# Minibinder design review: putative dihydroneopterin aldolase from Ferrimicrobium

Target sequence: MSDVIEIARIELMTHVGLTEAERSTPQPIVIGIRLILDIERGQRDYLGATFDYAVIDRVIPTALMPAPRLLETLAERIIDGIVRDADCTRVDTIEVSVTKCKPPLELICDGVTVTLATQLRDDSAAAQS

Starting binder: GEEEKELAVVKTIMYGYNVYFGPPSEANAEGLRKAAREAKKYLTAEELAEVLREKLKEMDEKEREELVRKILEVFEAV

Computed backbone of the complex, before any changes:
């Protein structure tokens, strides 16, 4: 069984994209982060039982520079930053989504979202073997 | 150190974008002030301007210079 911490709808203006127009002025994006982990329950009310999501305040600004060309690059940088800067010992999977709210499409849509996921721990049964 | 300086700089850019290109937000305005205060530990106004211009070199020149000027106004005020 796995628990989830979600940091939802981080709304930012930033440069991202391949075209010169996209790279010359900031555009709206939305970032979502889901951590699939084991939260220590019923013991005590303390930070060590969970994940300290305050690390995101460092990870996000760092990931935005230099301006990425692909949404995938930004998502990958965020995953890598969480792994580098946070205690992920309880974390099974990090899932990061990045939405371009004004994609360069003629179709009318709410945006284009890329979601990357990285598994940090294998099946718990296999790890115990 | 260098990591703390870099973080302060990239935070001024992130919050600066949100404040000046996004919808009004006191949270983002306070974030920008905090980032500017941190940057003051490492950089003069002139040094910050140089770093911002380099990091924002792909930005439209008029918008870049306006953003840099506005970030520096906050930097000088904190």
């Amino acid at each position: 069984m796995s628990d989830v911490i979600e940091i939802a709808r981080i709304e930012l203006m930033t440069h991202v994209g391949l075209t010169e127009a996209e790279r010359s002025t900031p555009q709206p994006i939305v970032i979502g982060i889901r951590l699939i982990l084991d939260i220590e329950r019923g013991q005590r009310d303390y930070l060590g039982a969970t994940f300290d999501y305050a690390v995101i305040d460092r990870v996000i600004p760092t990931a935005l520079m230099p301006a990425p060309r692909l949404l995938e690059t930004l998502a990958e940088r965020i995953i890598d930053g969480i792994v580098r800067d946070a205690d992920c010992t309880r974390v099974d999977t990090i899932e990061v989504s990045v939405t371009k709210c004004k994609p360069p499409l003629e179709l009318i849509c709410d945006g284009v979202t890329v979601t990357l996921a990285t598994q940090l721990r294998d099946d718990s049964a296999a790890a115990q073997s | 150190g260098e990591e703390e300086k870099e973080l302060a700089v990239v935070k001024t850019i992130m919050y600066g974008y949100n404040v000046y290109f996004g919808p009004p937000s006191e949270a983002n305005a306070e974030g920008l002030r905090k980032a500017a205060r941190e940057a003051k530990k490492y950089l003069t106004a002139e040094e910050l301007a140089e770093v911002l211009r380099e990091k924002l070199k792909e930005m439209d020149e008029k918008e870049r210079e306006e953003l840099v000027r506005k970030i520096l106004e906050v930097f000088e005020a904190v």

All structures and binding effects described here were computed, and only experiments could confirm them.

1. The binder mutations K11Y and M14I, both in the first helix, sent computed binding sharply down. Y11 kept the lysine's contact with target P61 and added a hydrogen bond to the backbone of target D57. I14 still met target P61 and L64 but, like binder N18, lost target L12, perhaps because isoleucine lacks methionine's reach. The starting sequence remained the working design.

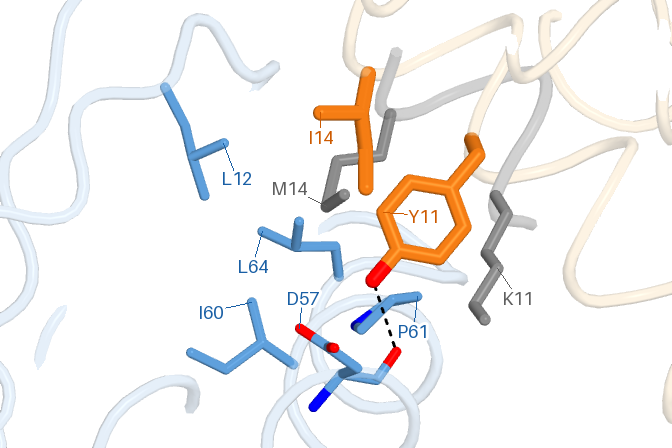
Binder M14I and K11Y beside target L12, D57, I60, P61 and L64, with old side chains gray, new ones orange and target residues blue. Each close-up shows one of several predicted models, with close polar atoms joined by dashes; the description keeps to bonds found in a majority of the models.

2. With V10I and E58S, the variant ranked lower and was dropped. In the first helix, I10 added target T62 to the valine's contacts with P61 and M65. In the binder's loop, E58 had formed salt bridges with target R23 and R69, whereas the short, neutral serine made no lasting contact. Losing that charge pairing may have outweighed the extra packing.

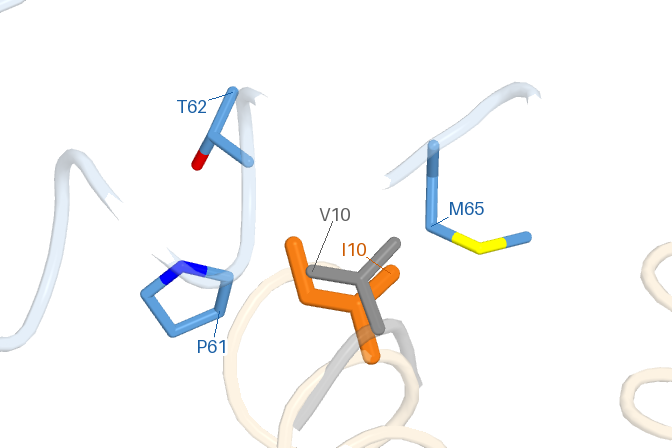
Binder V10I with target P61, T62 and M65.

3. L7I together with E58W made the binder much less likely to bind, by the model. L7, in the first helix, had rested against target R58, and tryptophan put a bulky, uncharged ring where E58 had paired with the target's arginines. The variant could not be placed reliably on the target, so its contacts offered no explanation.

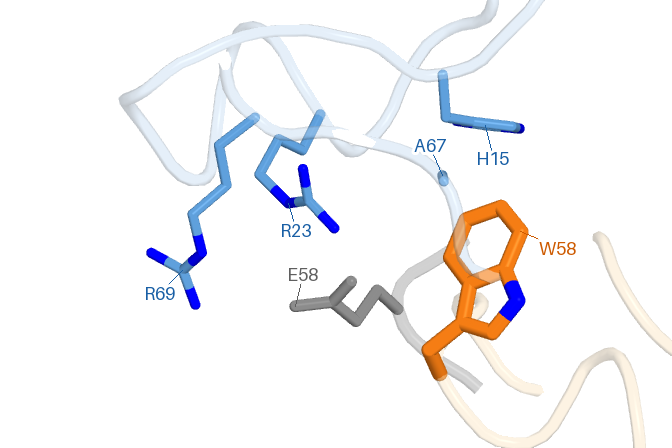
Binder E58W with target H15, R23, A67 and R69.

4. The variant carrying V10M and F21I ranked far lower. V10 had lain against target P61 and M65, and the ring of F21, farther along the same helix, against target M13 and P26. Both replacements were hydrophobic but differently shaped. The binding geometry became uncertain, and neither mutation could be singled out.

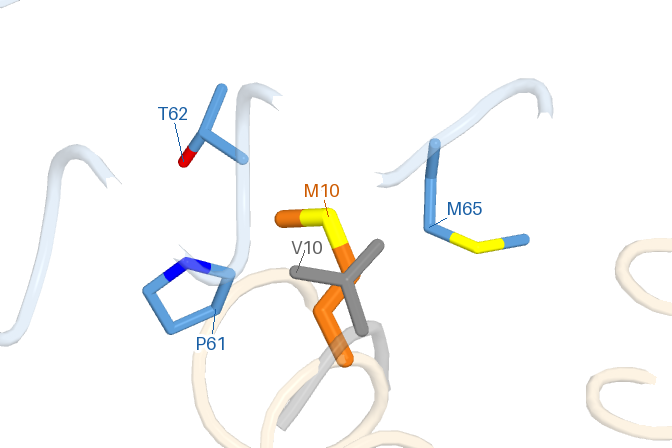
Binder V10M with target P61, T62 and M65.

5. M14S and E58L were predicted to weaken binding greatly. Serine removed most of a side chain that had spanned target L12, P61 and L64, while leucine removed the loop's charge opposite target R23 and R69. Either loss could have mattered, but no dependable complex emerged to show which.

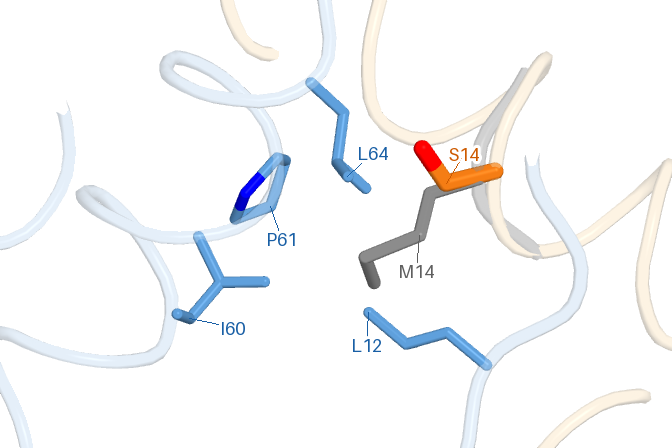
Binder M14S, with the variant laid onto the earlier design's pose, beside target L12, I60, P61 and L64.

6. Computed binding fell steeply with K11F and N18I. K11 had leaned on target P61, while N18, also in the first helix, had touched target L12 and hydrogen-bonded to the backbone of target M13. An isoleucine side chain cannot make that bond, a plausible cost, although the variant's position on the target was too uncertain to check.

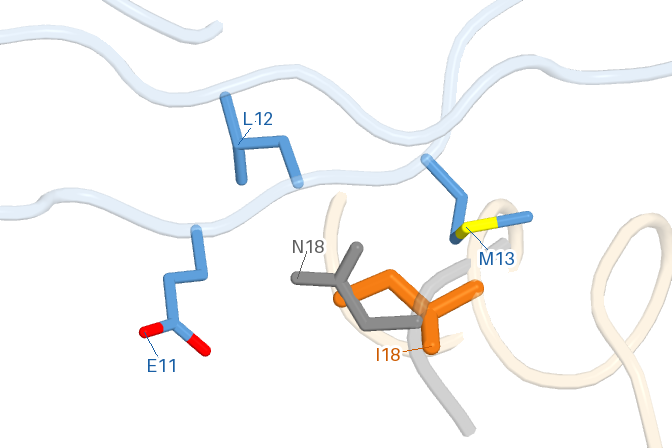
Binder N18I with target E11, L12 and M13.

7. Combining I13F with N18M gave a much lower ranking. F13 met target M65 just as the isoleucine had. M18 kept target L12 but lost the hydrogen bond to the M13 backbone, and binder M14 and F21 lost their contacts with target L12 and M13, respectively. The asparagine may have helped seat the helix against this target strand.

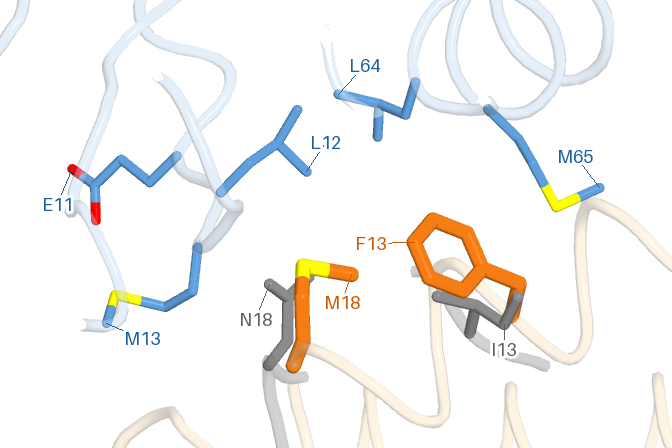
Binder N18M and I13F with target E11, L12, M13, L64 and M65.

8. N18W and K55F left the binder far less likely to bind, by the model. W18 spread over target E11, L12 and M13, and F55, in the third helix, settled against target M65, which the lysine had only grazed. However, the backbone hydrogen bond disappeared again, as did the contact between binder F21 and target M13. Added bulk seemed a poor substitute for a well-placed polar group.

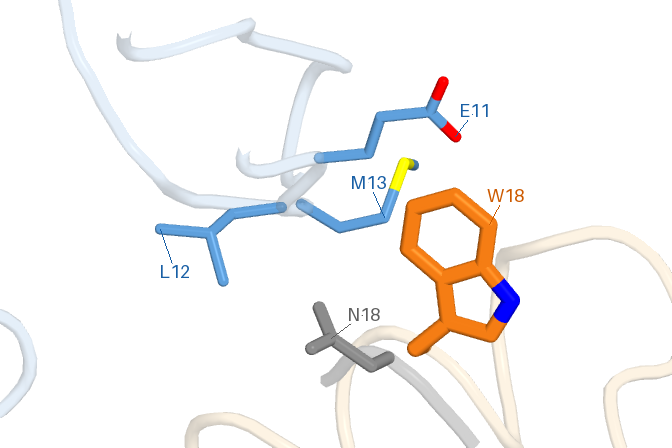
Binder N18W with target E11, L12 and M13.

9. V10H and D60V left computed binding about level, and the working design was unchanged. H10 met target P61 and M65 as valine had. In the loop, V60 stayed against target S24 but lost the backbone-to-backbone hydrogen bond that D60 had made with it. That bond appeared dispensable, at least in this combination.

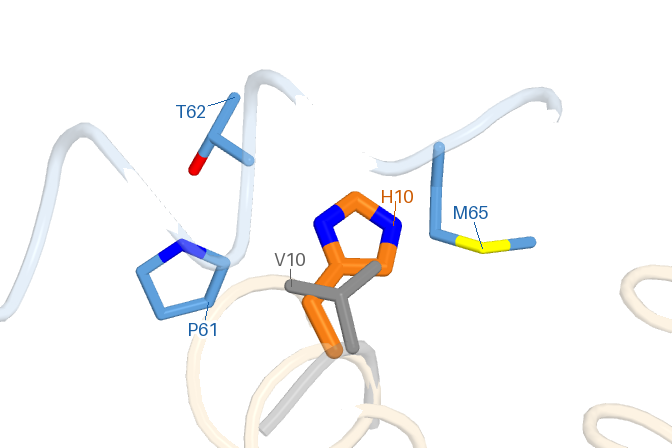
Binder V10H with target P61, T62 and M65.

10. The pair L7T and D60A was predicted to weaken binding substantially. The smaller, more polar T7 still reached target R58, but A60 lost the backbone hydrogen bond and only brushed target S24. Binder E3 also came close to target D85, a like charge. Thinner packing and this repulsion may both have contributed.

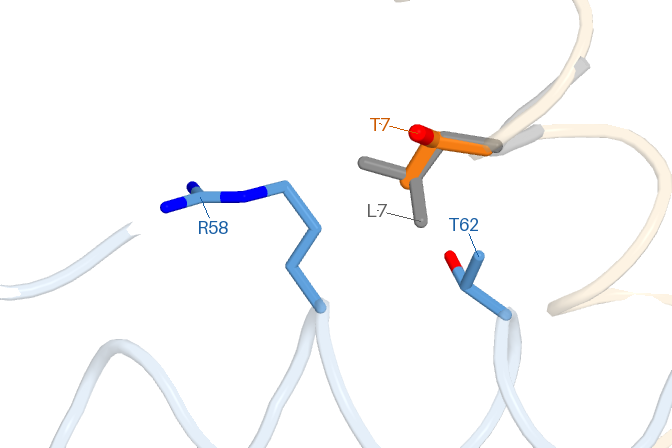
Binder L7T with target R58 and T62.

11. With the loop mutations E58D and M59L, the ranking hardly moved, and neither was kept. The shorter D58 lost the salt bridges and only skimmed target R23. L59 held target H15 but lost P26, and binder Y17 lost target T14. The contacts did not explain why this cost so little, but the salt bridges were apparently not essential.

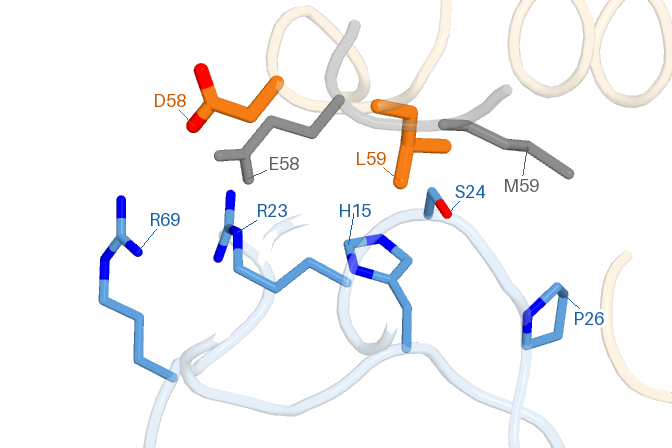
Binder M59L and E58D with target H15, R23, S24, P26 and R69.

12. F21Y and E38R made no clear difference to predicted binding and were not carried forward. Y21 preserved the ring's contacts with target M13 and P26 and also reached T25. Position 38, in the second helix, had no persistent contact with the target at either charge. The site around position 21 seemed to have room for a hydroxyl.

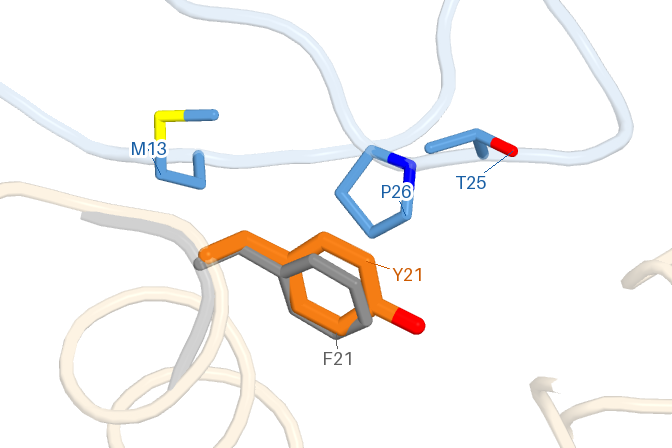
Binder F21Y with target M13, T25 and P26.

13. Computed binding went down with K55I and E58D. Like the lysine, I55 only grazed target M65, while D58 made no stable contact in place of the salt bridges. Binder E63 gained a hydrogen bond to target H15, and binder Y17 lost target T14. Because E58D had been tolerated alongside M59L, its partner mutation appeared to matter.

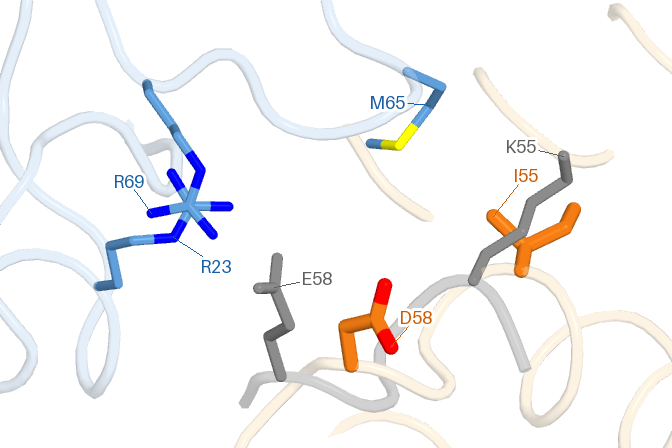
Binder E58D and K55I with target R23, M65 and R69.

14. The M14L and E63R variant ranked much lower. L14 retained target L12 and P61 but lost L64, again suggesting that a branched side chain could not cover methionine's span. In the fourth helix, R63 touched target T25 without the hydrogen bond that E63 had made. The charge reversal could also have contributed.

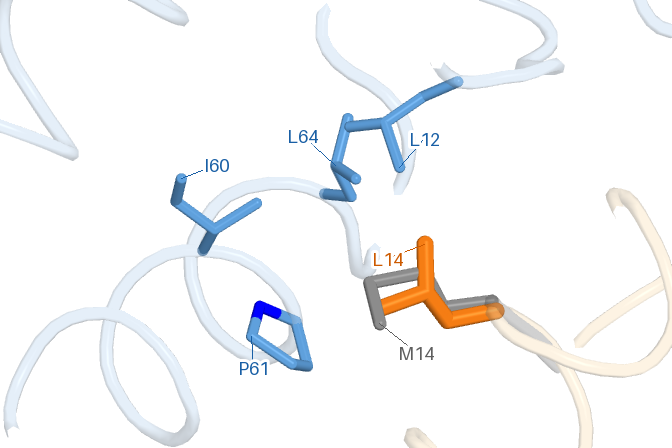
Binder M14L with target L12, I60, P61 and L64.

15. By the model, F21V with D60K was much less likely to bind. V21 still touched target M13 and P26, though valine offers less surface than a ring, and binder N18 lost target L12. K60 stayed beside target S24 without the backbone hydrogen bond. A positive charge may also have been unwelcome so near target R23.

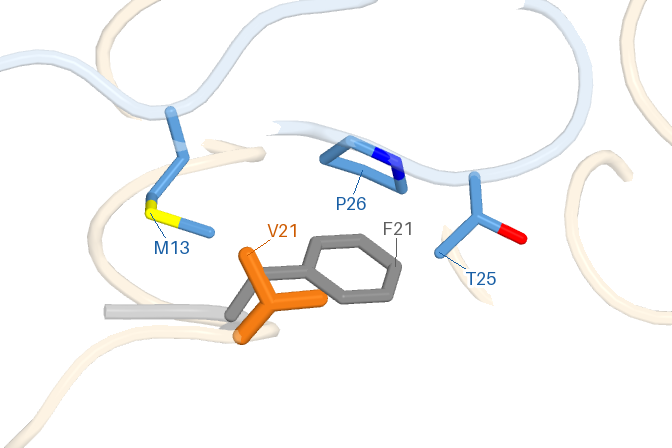
Binder F21V with target M13, T25 and P26.

16. V10L and A36L were predicted to strengthen binding, and this variant became the working design. L10 added target T62 to the valine's P61 and M65, and binder L7 gained target P61. Position 36, in the second helix, made no sustained target contact before or after. A snugger fit against the target helix was a plausible cause, but L36 could have helped through the binder's own fold.

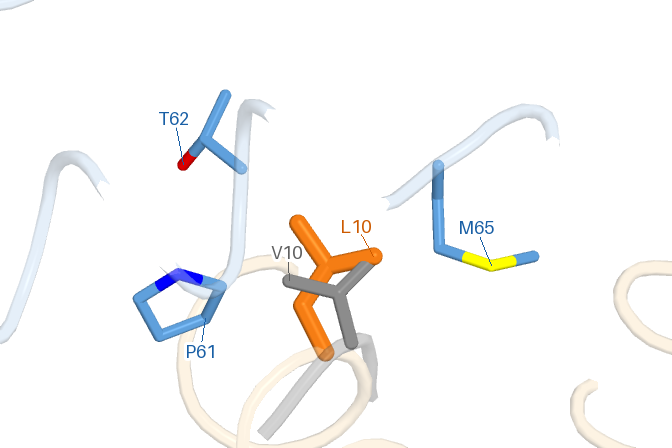
Binder V10L with target P61, T62 and M65.

17. Adding Y17M and F21Y raised computed binding, and both joined the working design. In the first helix, M17 kept target M13, H15 and P26 but gave up the tyrosine's contact with T14 and hydrogen bond to H15. Y21 met target M13 and P26 as before, and binder L7 lost target P61. The contacts did not account for the gain, though flexible methionine may have fitted better beside the ring at 21.

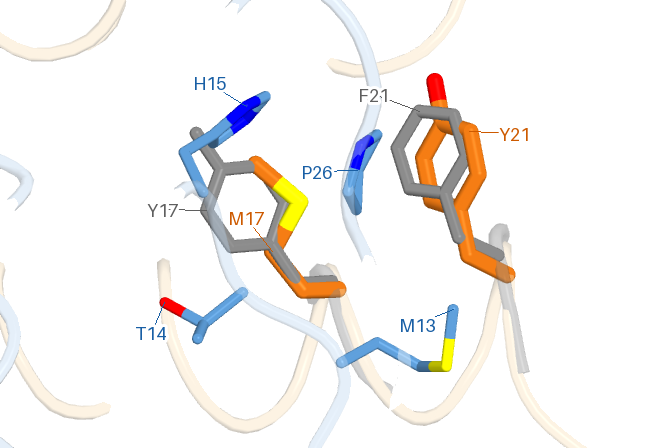
Binder Y17M and F21Y with target M13, T14, H15 and P26.

18. L10K and E38R ranked lower than the new working design and were discarded. K10 kept target P61 and M65 but lost T62, while binder I13 gained a contact with target M65. R38 again stayed clear of the target. A charged lysine may have suited this largely nonpolar patch less well than leucine.

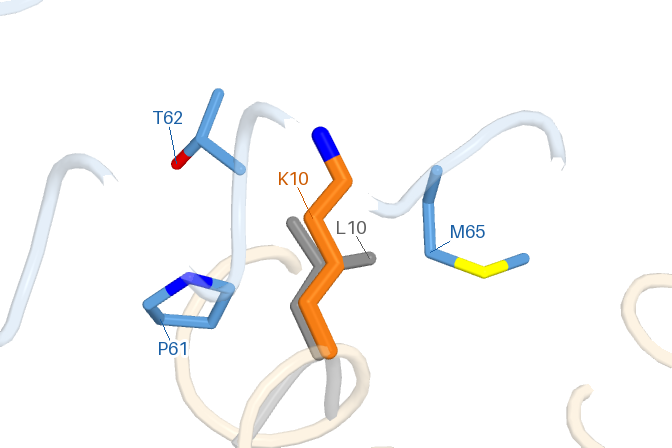
Binder L10K with target P61, T62 and M65.

19. L10I and E58S were predicted to weaken binding markedly and were not kept. I10 touched the same target residues as leucine, P61, T62 and M65, and binder K55 gained target M65. S58 lost the salt bridge to target R23 and made only glancing contact with R23 and S24. That loss or isoleucine's different branching could have been responsible; the two were never tested apart.

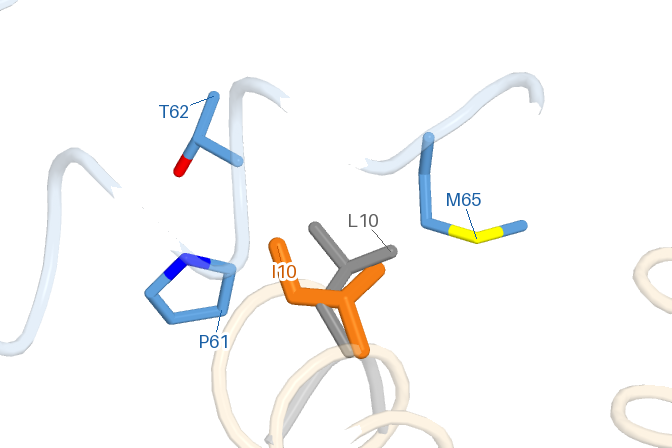
Binder L10I with target P61, T62 and M65.

The best design was variant 17, which carried V10L, Y17M, F21Y and A36L. It ranked far higher than the start, with a confidently predicted interface.

Final binder: GEEEKELAVLKTIMYGMNVYYGPPSEANAEGLRKALREAKKYLTAEELAEVLREKLKEMDEKEREELVRKILEVFEAV

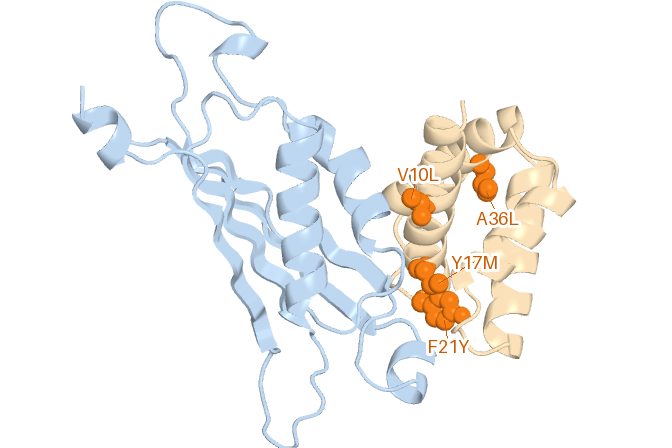
The whole final complex, with the target pale blue, the binder pale orange and side chains that differ from the start as orange spheres.

The predictions favored an interface carried by one mostly hydrophobic face of the binder's first helix, although mutations came in pairs and individual preferences remain inferences. Against the target helix, they favored L7 beside target R58, K11 beside target P61, and leucine at 10 across target P61, T62 and M65. Binder position 14 did best with a long, unbranched methionine bridging target L12, P61 and L64. Farther along, the model favored N18 for its hydrogen bond to the target M13 backbone, with methionine at 17 and an aromatic ring at 21 covering target M13 and P26.

The binder's loop offered more latitude. The best design kept E58 paired with target R23, M59 against target H15 and D60 hydrogen-bonded to the target S24 backbone, but each had been replaced in some variant without clear predicted cost.

The predictions argued against shortened or branched side chains at binder position 14, hydrophobic replacements for N18, removing the ring at 21, and uncharged residues at 58. Variants that placed a new positive charge at 10, 60 or 63 also ranked lower. Extra contacts alone were a poor guide, especially when they came at the expense of the bond between binder N18 and the target strand.